Side-chain changes in a minibinder against a bacterial cytotoxin

The target was a bacterial cytotoxin, or possibly one domain of it.

Target sequence: MRVARDPQFIREFTALPKTMQERATQKLALFLENPRHPSLRVKKMEGRGNVWEARITRDYRFTFEIIGDLCKLRRIGTHDILKRP

Starting binder sequence: MSKKKKKKLFLGALIFYFIVMSPGEKVDVKELKEIWNEFFGEDFEEEDEEEVTIEEMQEYMKTPQMQKALKKLDKKMQQ

Backbone model:
Amino acid sequence: MRVARDPQFIREFTALPKTMQERATQKLALFLENPRHPSLRVKKMEGRGNVWEARITRDYRFTFEIIGDLCKLRRIGTHDILKRP
Amino acid sequence: MSKKKKKKLFLGALIFYFIVMSPGEKVDVKELKEIWNEFFGEDFEEEDEEEVTIEEMQEYMKTPQMQKALKKLDKKMQQ
């Protein structure tokens, strides 16, 4: 699996509170090692093609898209990003 | 510094650098695992018991060992 990040993902990550950036870094490390880890609660989003969501905390999520062997990190933030994942 | 904390700092610094600081666009996860394995000789399993801060990760990035790993990451991202 190759992984990339959208410029939007970079901007949204850096706009997170510092403590959330730390938690997101840990969750992303876990995701790259084991995307099926239960704590990530990875699930495919209905009606959004190949877009998936993962959990950082109760209130924070990130989304990614799978295109063949490429994982593109798309959005990160509160669960509100799920309106436009 | 404990071995568990060193592993968490290394991995956190590597991932944080990739997300925020790396000029490259994409990396193969296999390449990330190879960099990890070169420094620790095994796959890392995260435990939630020790947390690291951004300040600690950034300070760790200044070390020669971490700088060598980050240069390898940059090279692999050019492929």
């Amino acid at each position: 699996m190759r992984v990339a990040r959208d410029p939007q993902f970079i901007r949204e990550f850096t706009a997170l509170p510092k403590t959330m950036q730390e938690r997101a870094t840990q969750k992303l490390a876990l995701f790259l090692e084991n995307p099926r880890h239960p704590s990530l609660r990875v699930k495919k989003m209905e009606g959004r093609g190949n877009v998936w969501e993962a959990r950082i905390t109760r209130d924070y999520r990130f989304t990614f898209e799978i295109i063949g062997d490429l994982c593109k990190l798309r959005r990160i933030g509160t669960h509100d990003i799920l309106k436009r994942p | 510094m404990s071995k568990k904390k060193k592993k968490k700092l290394f991995l956190g610094a590597l991932i944080f650098y990739f997300i925020v600081m790396s000029p490259g666009e994409k990396v193969d996860v296999k390449e990330l695992k190879e960099i990890w394995n070169e420094f620790f000789g095994e796959d890392f399993e995260e435990e939630d018991e020790e947390e690291v801060t951004i300040e600690e990760m950034q300070e760790y990035m200044k070390t020669p060992q971490m700088q060598k790993a980050l240069k390898k990451l940059d090279k692999k991202m050019q492929q």

All structures and outcomes below were computed, and none was confirmed by experiment.

The first step, F18M+K26L+V27I, performed about as well in silico as the starting binder, which remained the parent sequence. In the first helix, M18 kept the backbone hydrogen bond to target R5 but lost the ring's packing against target V3 and R5. In the following loop, L26 removed a positive charge near target R2 and lay against that residue, while I27 preserved the backbone pairing with target V3. Gains and losses may have cancelled.

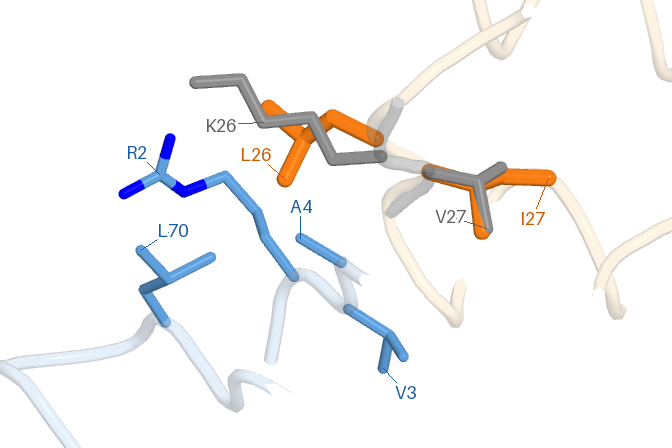
K26L and V27I near target R2, V3, A4 and L70, with old side chains in gray, new ones in orange and target residues in blue. Here and below, any dashes link polar atoms that lie close in one sampled model; the text follows the consensus of the predictions, so the two can differ.

G12L+K26T was expected to bind about as strongly as the parent sequence and was not kept. Binder G12, in the first helix, had only grazed target T25, whereas leucine reached both T25 and Q26. Threonine removed the like charge near target R2 and still rested on target A4. The extra contact brought no evident benefit.

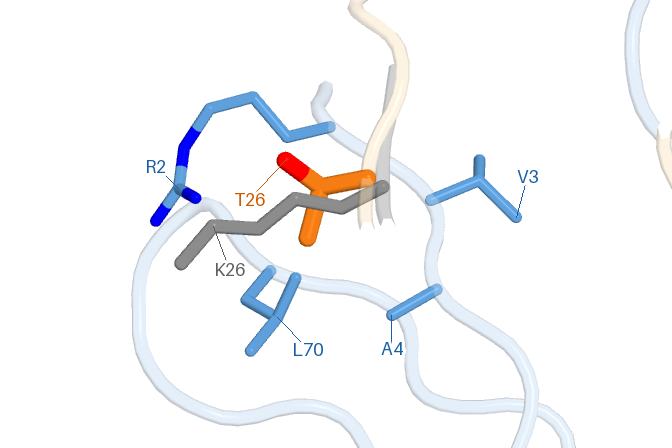
K26T with target R2, V3, A4 and L70.

F16M+F18Y+I19E underperformed by a wide margin in silico and was discarded. The variant could not be placed reliably on the target. In the parent sequence, F16 had met target F13, and I19 had nestled among target F9, F13 and L28. Burying a carboxylate among such nonpolar groups is costly, so I19E was a plausible cause, although the aromatic changes could also have contributed.

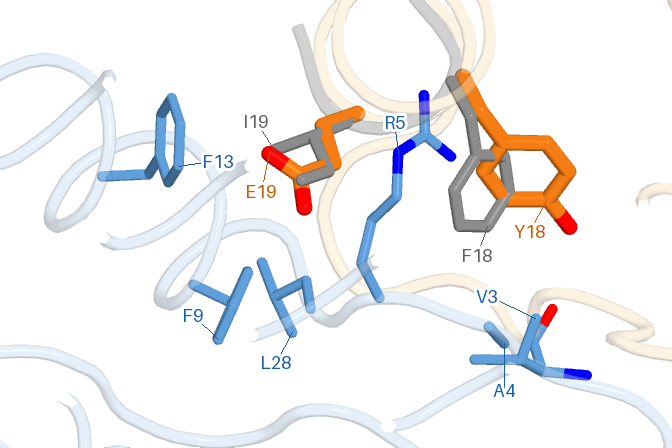
I19E and F18Y, laid onto the parent sequence's pose, with target V3, A4, R5, F9, F13 and L28.

With L32A+F44E, the binder was predicted to be much weaker, and the pair was dropped. Binder L32, in the second helix, had lightly touched target L32, and the loop residue F44 had brushed target E33. Neither replacement held a contact, and binder V20 lost target T14. Such marginal contacts hardly explained so large an effect; the two hydrophobic side chains may have supported the binder's own fold.

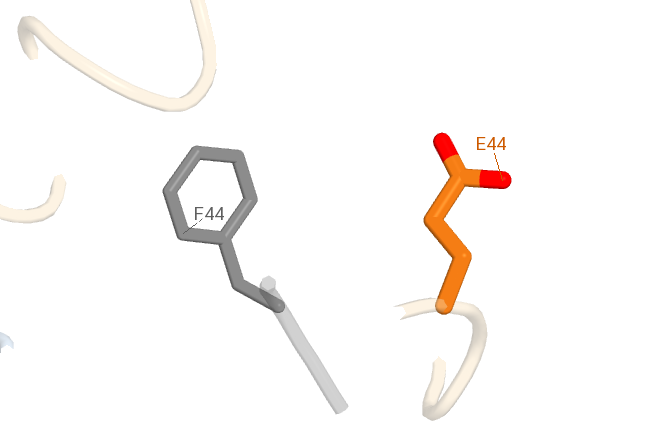
F44E, with the parent binder laid onto the new pose and no target residue close enough to draw.

K26T alone made no appreciable difference in silico, so the parent sequence stood. Threonine again kept the contact with target A4 and removed the charge beside target R2. That repulsion apparently cost little, perhaps because a flexible lysine can turn toward solvent.

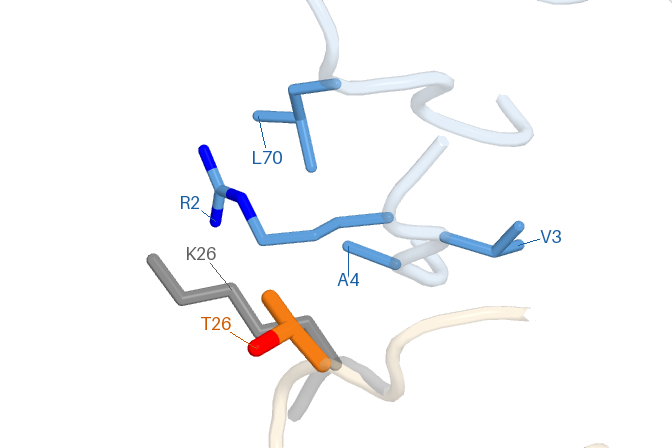
K26T beside target R2, V3, A4 and L70.

I54D gave a weaker predicted binder and was rejected. In the third helix, I54 had lain against target K18, Q21 and E22, with a backbone hydrogen bond to E22. Aspartate retained only the K18 contact. The site probably favored a nonpolar side chain that could cover the carbon-rich stems of these residues without bringing a negative charge close to E22.

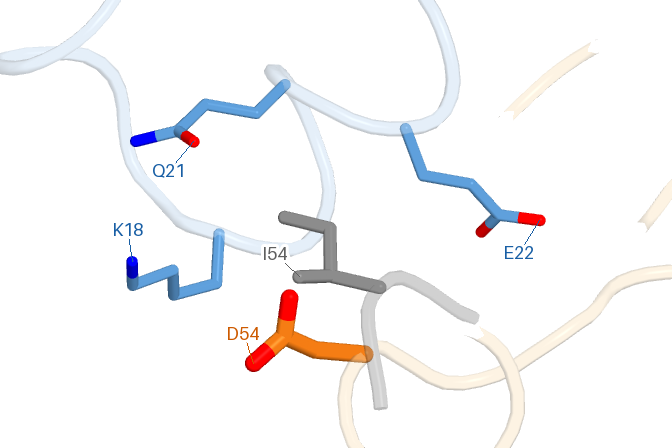
I54D with target K18, Q21 and E22.

The next step, G12T+S22D+F44S, underperformed in silico and was set aside. Binder T12 reached target Q26, but D22 lost the backbone hydrogen bond that the loop serine had made with target R5, despite its complementary charge. S44 made no lasting contact, and binder I19 slipped from target F9. The loss could not be assigned to any one change.

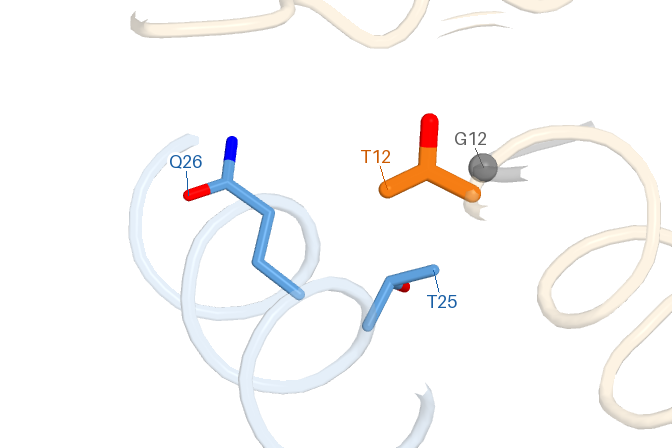
G12T with target T25 and Q26.

E31D outperformed the parent sequence in silico and was carried forward. Neither glutamate nor aspartate at this second-helix position made a persistent contact with the target, although binder K26 shifted from target A4 to L70. The contacts did not explain the gain; the shorter side chain may have subtly adjusted the neighboring loop.

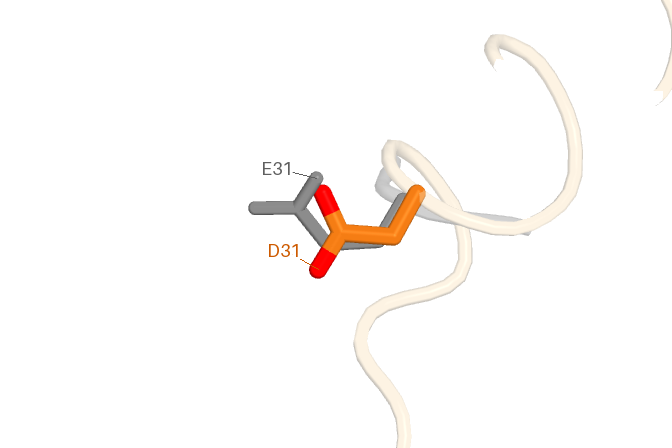
E31D, with no target residue close enough to draw.

D28W was expected to weaken binding relative to the new parent sequence and was not adopted. The loop aspartate had rested against target R2. Tryptophan touched both M1 and R2, while binder T53 lost target E22. The larger surface may not have repaid the removal of a small, negative side chain beside an arginine.

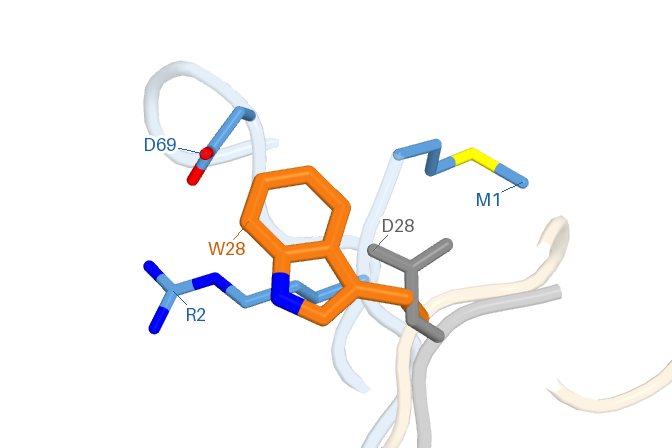
D28W with target M1, R2 and D69.

S22N also underperformed in silico, leaving the parent sequence in place. Like aspartate earlier, asparagine lost the backbone hydrogen bond to target R5, and a new contact between binder I19 and R5 did not compensate. This single change suggested that the small serine suited the loop's geometry around R5.

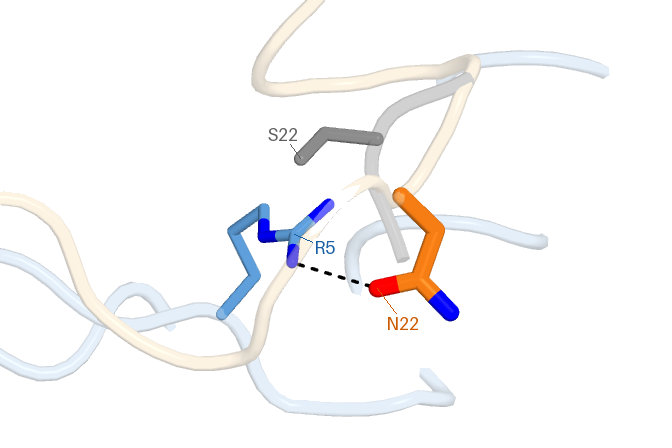
S22N with target R5.

For D28E+E55R, the prediction was a weaker binder, and neither change was retained. E28 still lay against target R2. In the third helix, E55 had formed a salt bridge with target K18 while sitting near the like-charged target E22, and arginine engaged neither. Losing the salt bridge may have outweighed relieving the repulsion, though the longer side chain at position 28 might also have fitted poorly.

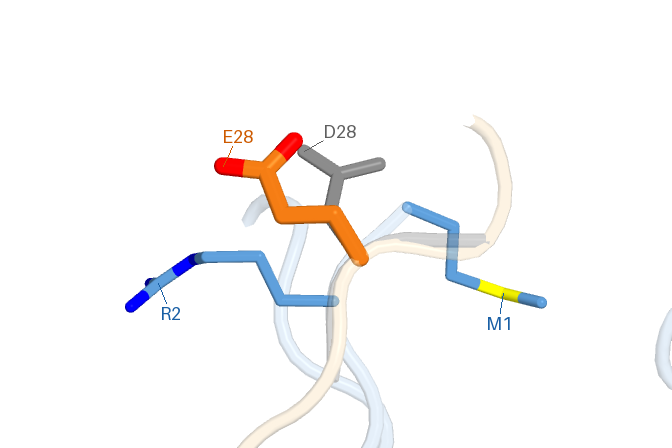
D28E with target M1 and R2.

G12L alone left in silico performance essentially unchanged and was not kept. Leucine again covered target T25 and Q26. Binder M57 gained contacts with target E22 and T25, while binder T53 lost E22. The site evidently had room for a large side chain but offered little reward for it.

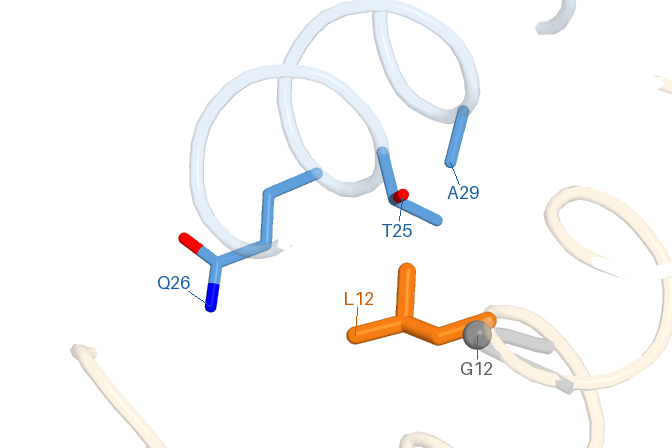
G12L with target T25, Q26 and A29.

F18V+E25Y underperformed the parent sequence in silico and was abandoned. Valine kept the backbone hydrogen bond to target R5 but, like methionine before it, gave up the packing against target V3 and R5. In the loop, Y25 gained a backbone hydrogen bond to R5 as binder G24 lost one. Because F18M had been tolerated in the first step, losing the ring was probably not the whole explanation; the short, branched valine or the altered loop may have mattered.

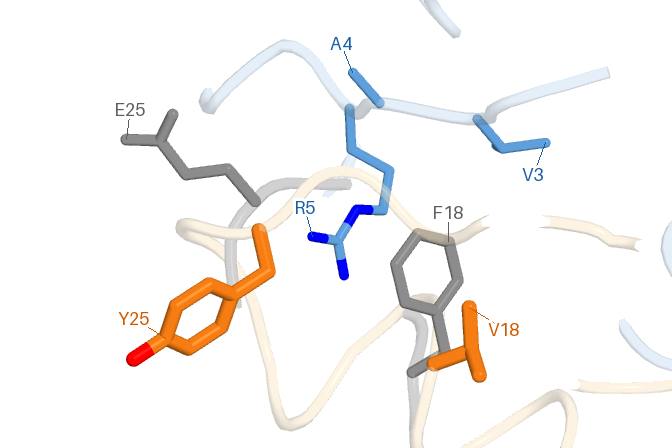
F18V and E25Y with target V3, A4 and R5.

D28L+I54N+M57K was expected to be a far weaker binder and went no further. Binder L28 still touched target R2, but without a complementary charge. N54 formed a hydrogen bond to target Q21 and held on to E22, yet lost the packing against K18 and Q21. K57, like the methionine it replaced, only skimmed target E22 and T25. The result agreed with the earlier losses at positions 28 and 54, without separating their contributions.

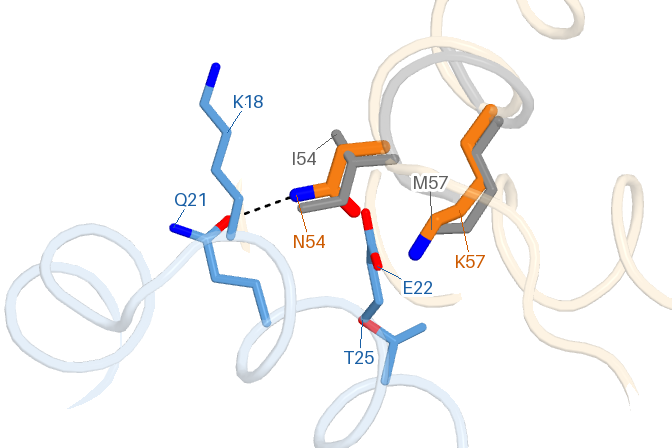
I54N and M57K with target K18, Q21, E22 and T25.

G12L+K26T+D48N outperformed in silico and became the parent sequence. Binder L12 covered target T25 and Q26, M57 settled against T25, and T26 removed the charge near target R2. In a loop, N48 gave up the aspartate's faint contact with target Q26. The first two changes had been neutral before, both alone and together, so the gain might have come from D48N or from their combination with it or with E31D.

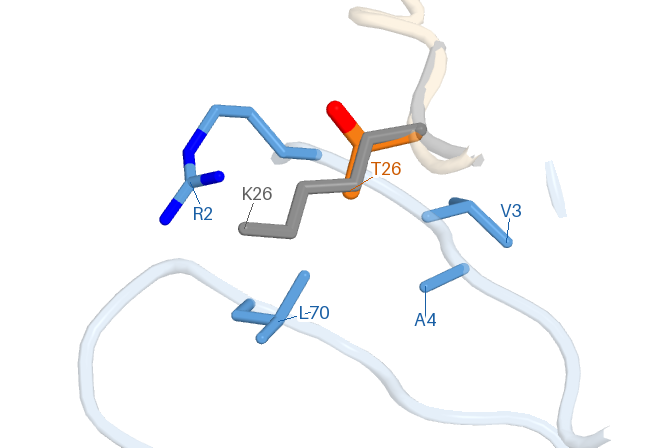
K26T near target R2, V3, A4 and L70.

L32I+I54L yielded a stronger predicted binder, and both changes were kept. Binder I32 still only brushed target L32, but binder I15 now reached that residue. L54 traded a contact with target Q21 for one with K18, while keeping the packing and backbone hydrogen bond at E22. Both changes preserved hydrophobic bulk and may have refined the fit, though neither was tested alone.

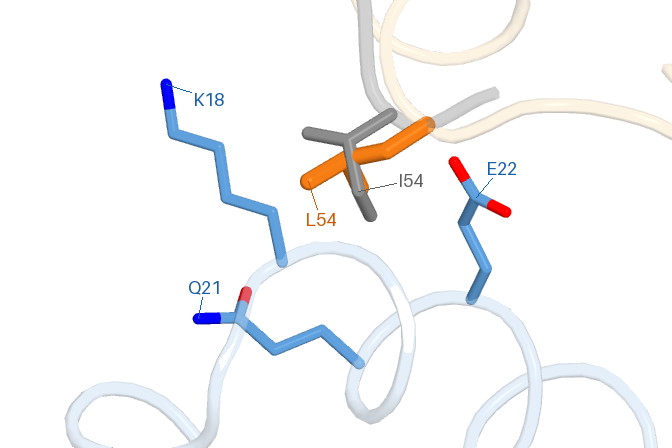
I54L with target K18, Q21 and E22.

This design, carrying G12L+K26T+E31D+L32I+D48N+I54L, was the best overall. It far outperformed the starting binder in silico, and its interface was predicted with confidence.

Final binder sequence: MSKKKKKKLFLLALIFYFIVMSPGETVDVKDIKEIWNEFFGEDFEEENEEEVTLEEMQEYMKTPQMQKALKKLDKKMQQ

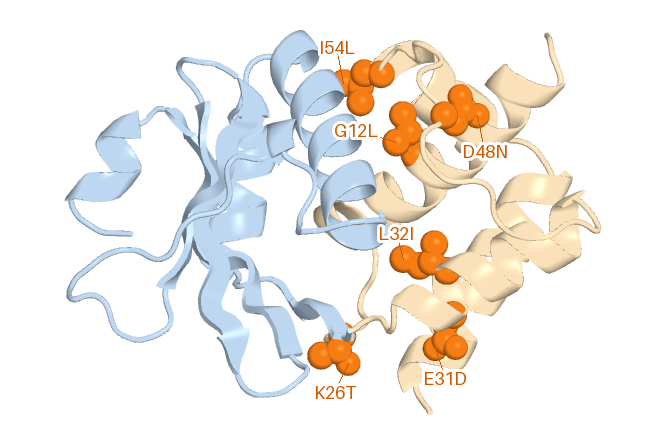
The final complex, with the target in pale blue, the binder in pale orange and side chains that differ from the start as orange spheres.

Taken together, the predictions favored a hydrophobic first helix, with binder I15, F16, I19 and V20 covering target F9, F13, T25, L28, A29 and L32. Along the target's first strand they favored backbone hydrogen bonds, from binder F18, I19, S22 and G24 to R5, from V27 to V3 and from V29 to M1. Serine was preferred at binder position 22, aspartate at 28 beside target R2, and leucine or isoleucine at 54 against target K18 and E22. Aspartate at 31 helped without touching the target, while positions 12 and 26 were tolerant. The predictions disfavored a larger side chain at 22, tryptophan at 28 and aspartate at 54. Less certainly, since these changes came only in combinations, they argued against charge at 19, a positive residue at 55 and loss of hydrophobic bulk at 32 and 44.